# Substitutions in a minibinder against an HPt domain-containing protein

The target was an HPt domain-containing protein from Leucothrix.

Target sequence: MDDLLDTATFDGMKELLEDEFPSFLEMFFSENQDALDRIKTGLSDSNADEIRAAAHNLKSSTGYLGAMKLSELAKHMEEKAAAGDISGLDSVYTQAQTMLDTIKTQVS

Starting binder sequence: MSEEEREEAELLRELKEEVLRELAKSKDKKGTGRRALARIRERRPHISKKVLYDLLKYVVHVLIN

Folding the sequences together gives this model.
């Protein structure tokens, strides 16, 4: 079983969405890349509220599709940012970006 | 919330309900989901990408998870 997005879920999405699957993936990756970019900007600006809001969006979107390791990283960033503590989140952000990139490679 | 946003939220709710009603009638959930989505796209060829994407996320969540 794949740690990031299991094969059964991926195959089920392909079967369900047929012709819409490429467009769905494009929008999924665009939405989640936007959230990661906002987290990166928030880290650069020390803007905890922006990190929290963007991490919330990333958590929700990836959770809908069962990308649960990525969703858990997003939840961690959301919780830390909500507490006003952004220390160490550069590393977590980098892990999250790597996970999204890996998922993208898997489904391409 | 603008009037356009309200109208899109209502449309999304109606489309979700339509899909759920079709699923309740069928033992072939994924096939029924595919056909319902196809009918909605054919009936509404100008549906906004956002509404369609939100509908697809919902249907994937309900049927695949």
């Amino acid at each position: 079983m794949d740690d990031l997005l299991d094969t059964a879920t991926f195959d089920g999405m392909k079967e369900l969405l047929e012709d819409e699957f490429p467009s769905f993936l494009e929008m999924f990756f665009s939405e989640n890349q936007d959230a990661l970019d906002r987290i990166k900007t928030g880290l650069s600006d020390s803007n905890a509220d922006e990190i929290r809001a963007a991490a919330h969006n990333l958590k929700s979107s990836t959770g809908y599709l069962g990308a649960m390791k990525l969703s858990e990283l997003a939840k961690h960033m959301e919780e830390k940012a909500a507490a006003g503590d952004i220390s160490g989140l550069d590393s977590v952000y980098t892990q999250a970006q790597t996970m999204l990139d890996t998922i993208k490679t898997q489904v391409s | 919330m603008s009037e356009e946003e309200r109208e899109e939220a209502e449309l999304l709710r109606e489309l979700k309900e339509e899909v759920l009603r079709e699923l309740a009638k069928s033992k072939d959930k994924k096939g029924t989901g595919r056909r319902a989505l196809a009918r909605i796209r054919e009936r509404r060829p100008h549906i906004s990408k956002k509404v369609l994407y939100d509908l697809l996320k919902y249907v994937v969540h309900v049927l695949i998870n």

All structures and effects described here were computed, not measured, with each effect resting on a model's assessment of the interface.

Trial 1. Leu37Trp, in the binder's second helix, lowered predicted affinity relative to the starting design, which served as the first reference. Leu37 had only grazed the target's Leu16 and Leu17, and with tryptophan the model could not place the binder reliably. The large, rigid indole may have needed more room than this spot offered.

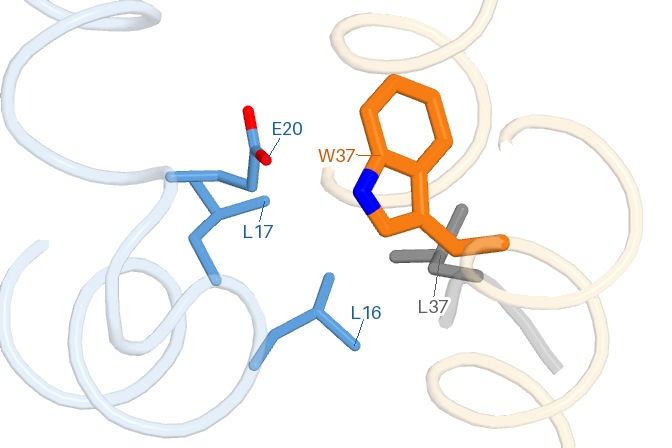
Leu37Trp beside the target's Leu16, Leu17 and Glu20, with the old side chain in gray, the new one in orange and target residues in blue. Each close-up shows one of several predicted models, with close polar atoms joined by dashes; the text counts only contacts that most of the models share.

Trial 2. With Val60Arg, in the binder's third helix, predicted affinity fell sharply. Val60 had rested against the target's Met13, Leu17 and Leu65, and the variant had no dependable docked arrangement. A long, charged side chain was probably a poor match for this hydrophobic patch, where it would lose contact with water and gain little in return.

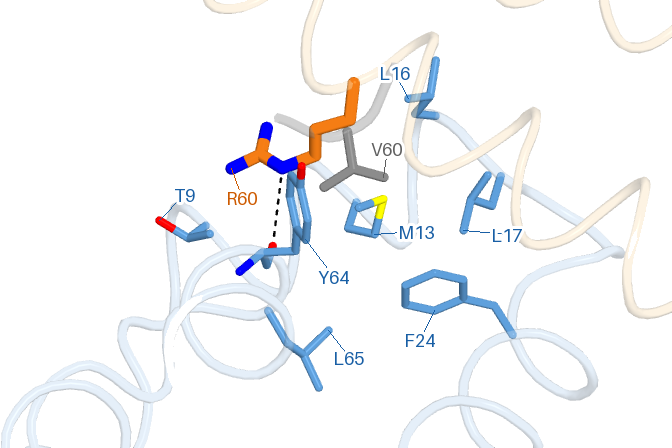
Val60Arg with the target's Met13, Leu16, Leu17, Phe24, Tyr64 and Leu65.

Trial 3. Lys30Arg + Tyr53Gln made the binder less likely to bind, by the model. Lys30, in the second helix, had been in marginal contact with the target's Gly12, Glu15 and Leu16. Tyr53, in the third, had lain against the target's Phe24, Met27, Phe28 and Glu31 and formed a hydrogen bond with Glu31. The variant's position was uncertain. Loss of the aromatic ring seemed the likelier cause, although the two substitutions were not separated here.

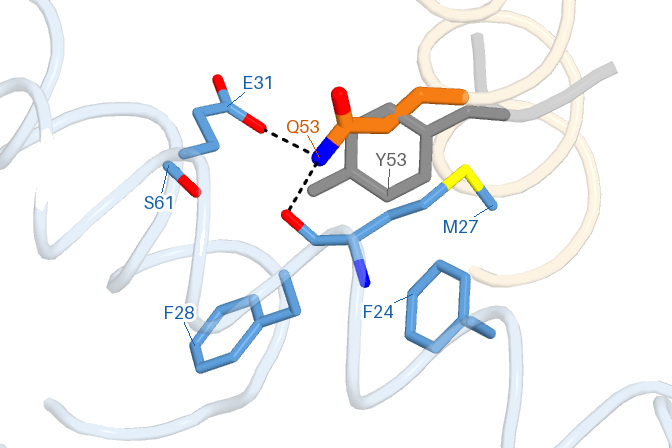
Tyr53Gln with the target's Phe24, Met27, Phe28 and Glu31.

Trial 4. Arg34Met + Lys57Asn was predicted to destabilize the complex severely. In the binder's second helix, Arg34 had touched the target's Leu16 and formed a salt bridge with Glu18. In the third, Lys57 had touched the target's Phe24 and paired with Glu31. No reliable complex emerged once both were neutral. Removing positive charges from an acidic surface was a plausible cause, but the share of each was unknown.

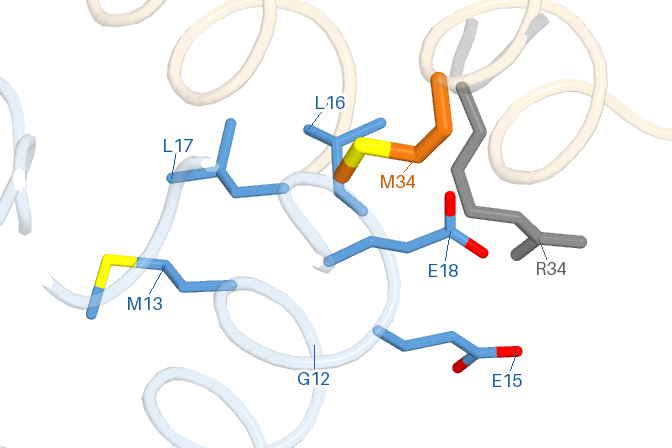
Arg34Met, laid onto the earlier design's pose, near the target's Glu15, Leu16 and Glu18.

Trial 5. Predicted affinity decreased with Arg41His + Val60Leu. The binder's Arg41, in the second helix, had formed a salt bridge with the target's Glu20, while Val60 had occupied the patch around the target's Met13. The model did not settle on a placement for the variant. Histidine is shorter than arginine and mostly uncharged at neutral pH, and leucine branches differently from valine, so either could have been responsible.

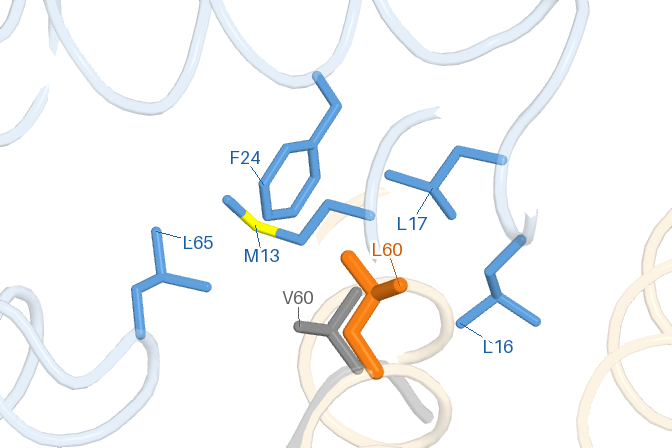
Val60Leu, laid onto the earlier design's pose, with the target's Met13, Leu17, Phe24 and Leu65.

Trial 6. Predicted affinity was much lower for Arg34Val + Val60Ile, and the docking was again uncertain. Valine could not reproduce the salt bridge from the binder's Arg34 to the target's Glu18, and it is also less favorable in a helix. Isoleucine added only a methylene group at position 60. Suspicion therefore fell mainly on the loss of arginine, without proof. The starting design remained the reference.

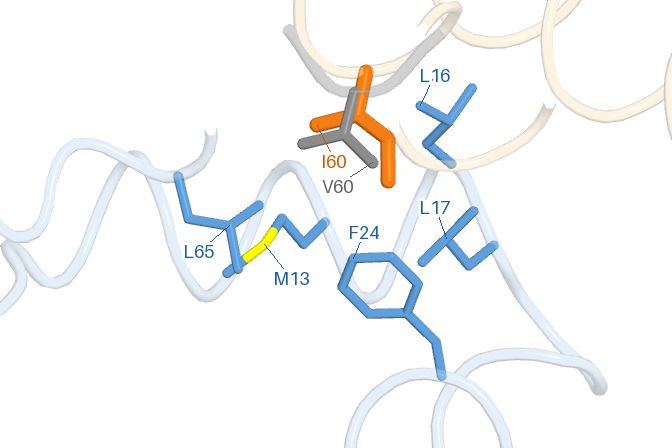
Val60Ile, superimposed on the earlier design's pose, with the target's Met13, Leu17, Phe24 and Leu65.

Trial 7. Lys30Ile + Ile64Leu raised predicted affinity substantially. Where the binder's Lys30 had made only glancing contacts, Ile30 settled against the target's Glu15. Near the end of the third helix, Ile64 had touched the target's Thr9 and Gly12, whereas Leu64 reached Gly12 and Met13. Glycine leaves an exposed stretch of helix that a nonpolar side chain can cover, and leucine may have fitted it better. The gain belonged to the pair, which was carried forward in the new reference.

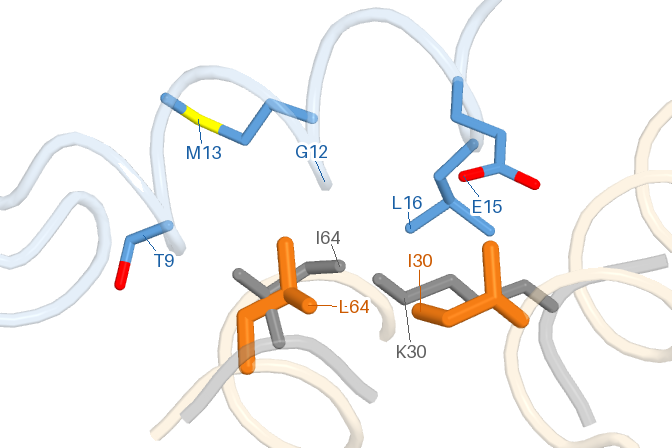
Lys30Ile + Ile64Leu with the target's Thr9, Gly12, Met13, Glu15 and Leu16.

Trial 8. Lys49Arg left predicted affinity essentially unchanged. Lys49, early in the binder's third helix, had brushed the target's Met27, and arginine made fuller contact with it. The charge was conserved, and the added contact apparently counted for little. The substitution was not kept.

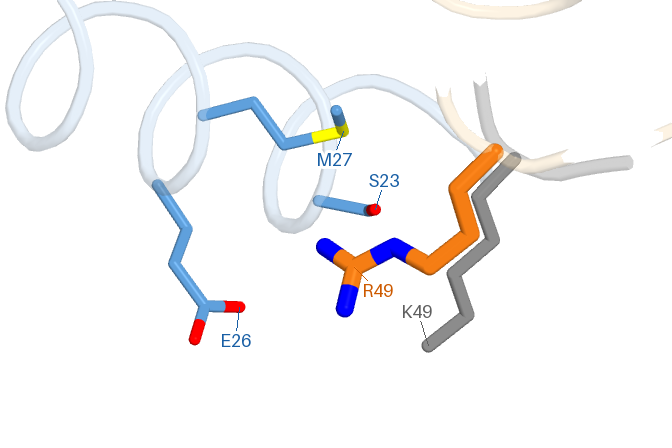
Lys49Arg near the target's Ser23, Glu26 and Met27.

Trial 9. Leu56Met + Leu64Asn was predicted to destabilize the complex. In the binder's third helix, Met56 kept leucine's contacts with the target's Leu17 and Phe24 and also reached Glu20. Asn64, however, touched the target's Thr9 instead of Gly12 and Met13. The binder's Val60 lost contact with Leu17, and its Asn65 lost a hydrogen bond to the backbone of the target's Tyr64. A short polar residue at position 64 may have loosened this end of the helix, though Met56 was not tested alone.

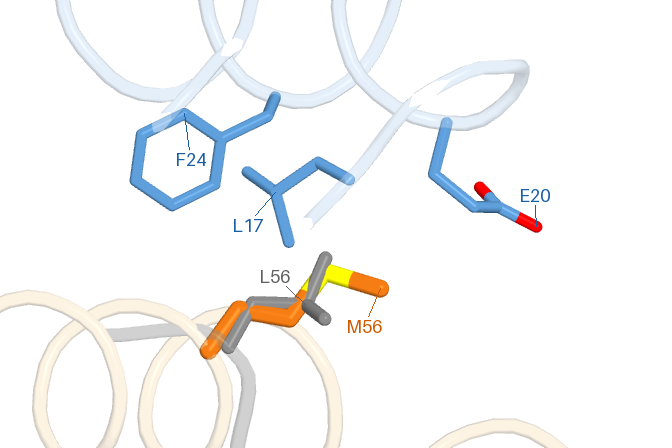
Leu56Met with the target's Leu17, Glu20 and Phe24.

Trial 10. Predicted affinity fell with Tyr53Phe + Leu64Phe. The binder's Phe53 retained the ring contacts with the target's Phe24, Met27, Phe28 and Glu31, but had no hydroxyl to bond with Glu31. Phe64 spread over the target's Thr9, Gly12 and Met13. Elsewhere, the binder's Arg34 lost a salt bridge that it made with the target's Glu15 in the reference, and Val60 parted from Leu17. Wider coverage at position 64 evidently did not offset these losses.

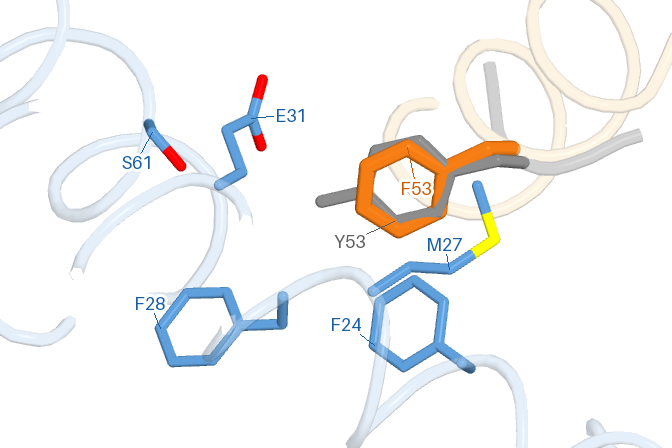
Tyr53Phe from the double substitution, with the target's Phe24, Met27, Phe28 and Glu31.

Trial 11. Tyr53Phe alone also decreased predicted affinity. The ring kept the same target neighbors, but the hydrogen bond to Glu31 disappeared, and a new one from the binder's His61 to the backbone of the target's Tyr64 did not compensate. This isolated the hydroxyl and suggested that its bond to the carboxylate mattered. It also showed that the previous decline could have occurred without Leu64Phe.

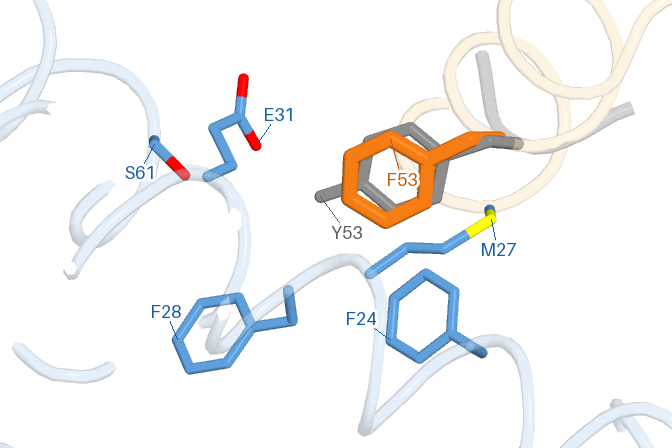
Tyr53Phe as a single substitution, with the target's Phe24, Met27, Phe28 and Glu31.

Trial 12. By the model, Tyr53Pro + Val60Ile made binding far less likely. In the reference, the binder's Tyr53 had supplied its ring and hydrogen bond, and Val60 had touched the target's Met13 and Leu17. The variant could not be docked with any certainty. Proline removes both features of tyrosine and interrupts the backbone hydrogen bonding of a helix, so it probably masked any effect of isoleucine.

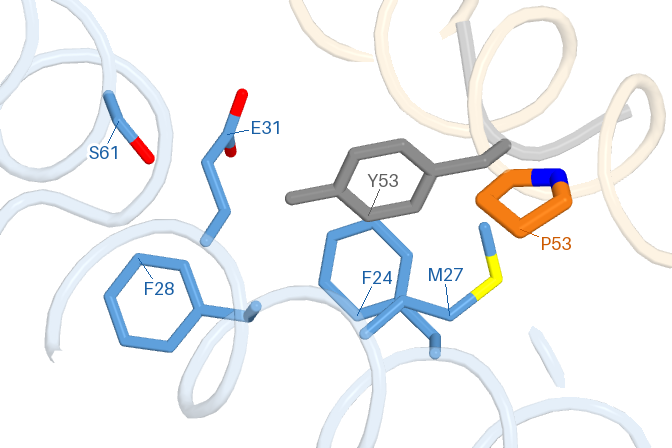
Tyr53Pro, laid onto the earlier design's pose, with the target's Phe24, Met27, Phe28 and Glu31.

Trial 13. Predicted affinity increased with Val60Ile + Leu63Val, both in the binder's third helix. Ile60 kept valine's contacts with the target's Met13 and Leu17 and extended to Phe24 and Leu65. The smaller Val63 still met the target's Leu16, as leucine had. Fuller occupation of the hydrophobic patch was a reasonable explanation, although Val63 may have contributed. The result suggested that the partners of Val60Ile had caused the declines in trials 6 and 12. This variant became the reference.

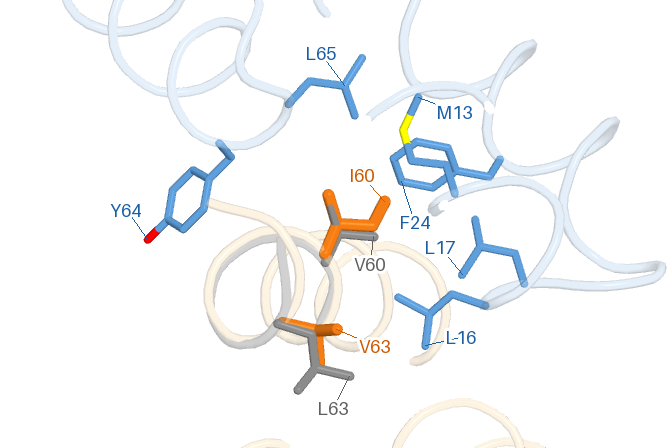
Val60Ile + Leu63Val with the target's Met13, Leu16, Leu17, Phe24 and Leu65.

Trial 14. Ile60Ala + Leu64Trp caused a large drop in predicted affinity, and the model gave no trustworthy placement. Alanine could hardly span the target's Met13, Leu17, Phe24 and Leu65 as the binder's Ile60 had. Tryptophan introduced considerable bulk where Leu64 had fitted against the target's Gly12 and Met13. A cavity, crowding or both could have accounted for the result.

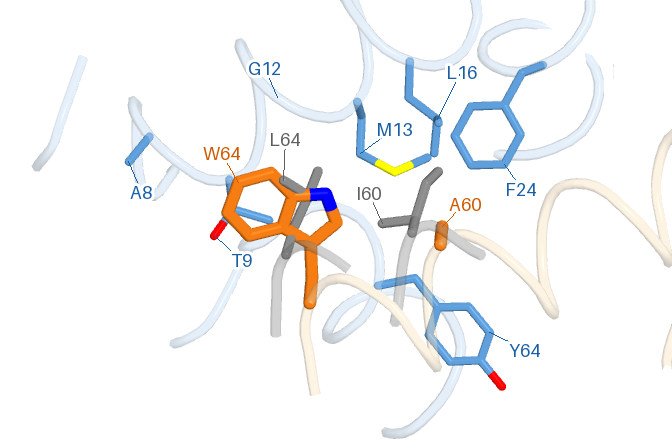
Ile60Ala + Leu64Trp with the target's Thr9, Gly12, Met13, Leu16 and Phe24.

Trial 15. For Lys49Leu + Lys57His, predicted affinity was far lower and the binder's position was unresolved. The binder's Lys49 had only skimmed the target's Met27, whereas Lys57 had lain along Phe24 and formed a salt bridge with Glu31. Histidine would be unlikely to preserve that ion pair. As in trial 4, replacing Lys57 accompanied a large loss, but on both occasions another positive charge was removed with it.

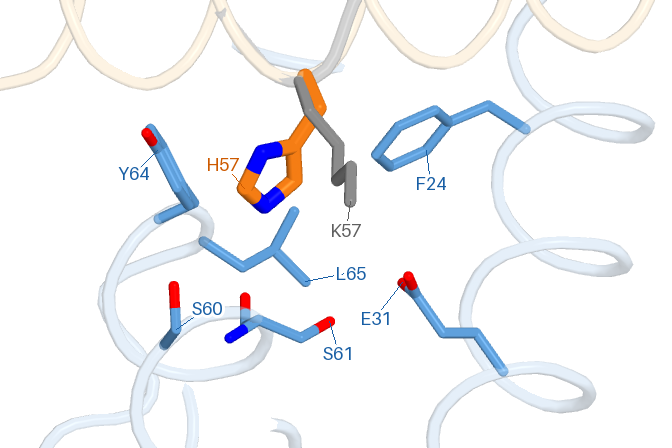
Lys57His, superimposed on the earlier design's pose, near the target's Phe24, Glu31, Ser61 and Tyr64.

Trial 16. Ala38Phe + Leu56Ile made no appreciable difference to predicted affinity. Position 38, in the binder's second helix, had no consistent contact with the target as either residue. Ile56 touched the target's Leu17 and Phe24, just as leucine had. The binder's Arg41 lost a salt bridge with the target's Asp19, Ile60 lost contact with Leu17, and Val63 with Leu16, all without evident cost. Neither substitution was retained.

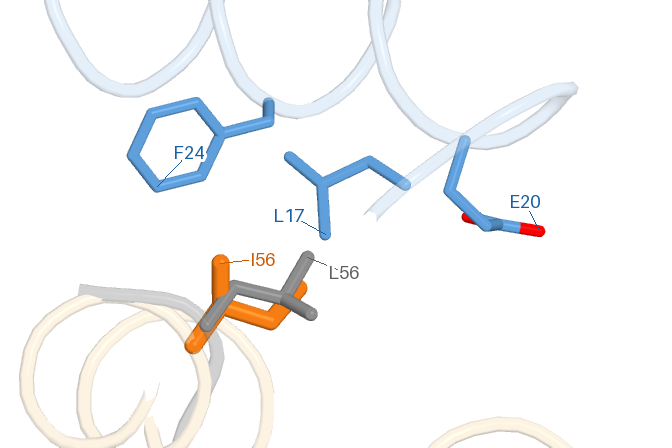
Leu56Ile with the target's Leu17, Glu20 and Phe24.

Trial 17. Leu56Gln was predicted to stabilize the complex. The binder's Gln56 touched the same target residues as leucine, Leu17 and Phe24. Meanwhile, its Leu64 gained contact with the target's Leu16, and Ile60 lost contact with Leu17. These shifts did not clearly explain the gain. Glutamine may have suited a site bordered by the target's Glu20, offering methylene groups to the nonpolar residues and an amide to water. The variant became the reference.

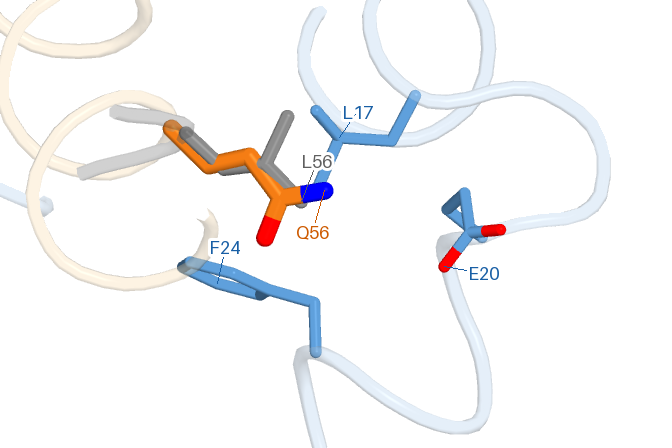
Leu56Gln with the target's Leu17, Glu20 and Phe24.

Trial 18. Predicted affinity decreased with Tyr53Gln. The binder's Gln53 still touched the target's Met27 and formed a hydrogen bond to the backbone of Ser23, but it gave up the contacts with Phe24, Phe28 and Glu31. Together with the phenylalanine result, this implied that the site favored an aromatic ring and a hydroxyl together.

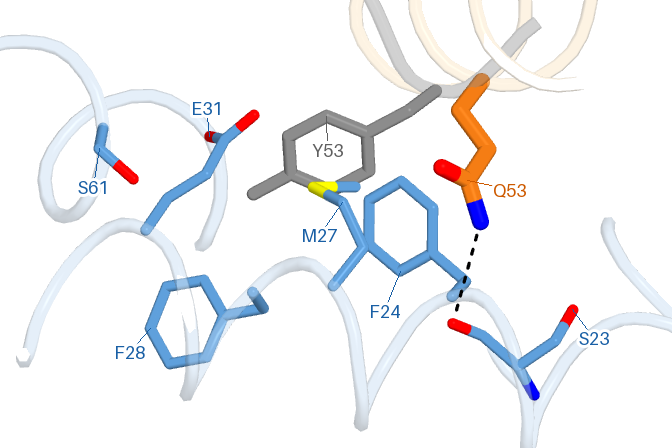
Tyr53Gln with the target's Ser23, Phe24, Met27, Phe28 and Glu31.

Trial 19. Gln56Leu + Leu64Gly lowered predicted affinity greatly and left the docking in doubt. The first substitution undid the gain of trial 17, at the binder position facing the target's Leu17 and Phe24. The second removed the side chain that had covered the target's Gly12, Met13 and Leu16. Because earlier references had docked well with Leu56, glycine probably did much of the damage, through lost contact and a more flexible helix end.

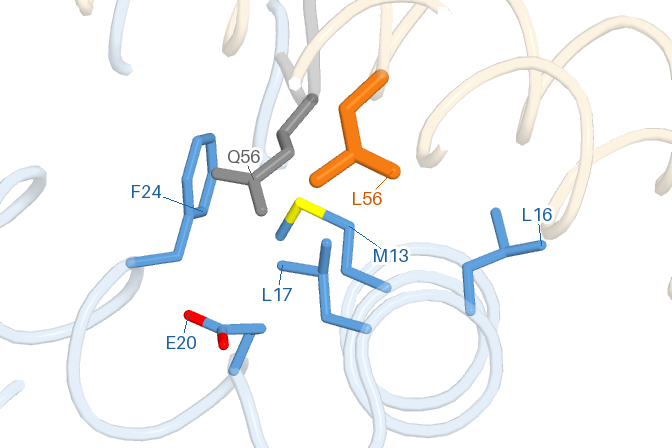
Gln56Leu with the target's Leu17, Glu20 and Phe24.

The best design was that of trial 17, carrying Lys30Ile + Leu56Gln + Val60Ile + Leu63Val + Ile64Leu. Its predicted affinity was much higher than that of the starting design, and its interface was modelled with confidence.

Final binder sequence: MSEEEREEAELLRELKEEVLRELAKSKDKIGTGRRALARIRERRPHISKKVLYDLQKYVIHVVLN

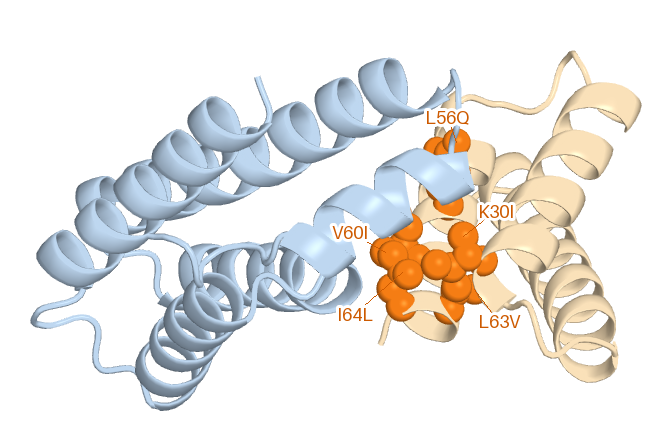
The final complex, with the target in pale blue, the binder in pale orange and side chains that differ from the start as orange spheres.

The predictions favored a binder whose third helix covered the target's hydrophobic surface with medium-sized aliphatic side chains. In the best design, Ile60 met the target's Met13 and Phe24, Val59 and Val63 met Leu16, and Leu64 covered Gly12, Met13 and Leu16, with Ile30 of the second helix alongside Glu15 and Leu16. Several of these residues arrived in pairs, so their individual value remained uncertain. Single substitutions gave firmer support to tyrosine at binder position 53, with its ring against the target's Phe24, Met27 and Phe28 and its hydroxyl bonded to Glu31, and to glutamine over leucine at position 56.

Around this core, the model appeared to favor long, positively charged side chains facing the target's acidic residues: Arg34 toward Glu15 and Glu18, Arg41 toward Glu18, Asp19 and Glu20, and Lys57 toward Glu31. Every variant that replaced one of them had lower predicted affinity, though each carried a second substitution. The predictions also argued against tryptophan at binder position 37, arginine at 60 and the replacements tried for Tyr53. With less certainty, they disfavored alanine at 60 and glycine, asparagine or tryptophan at 64.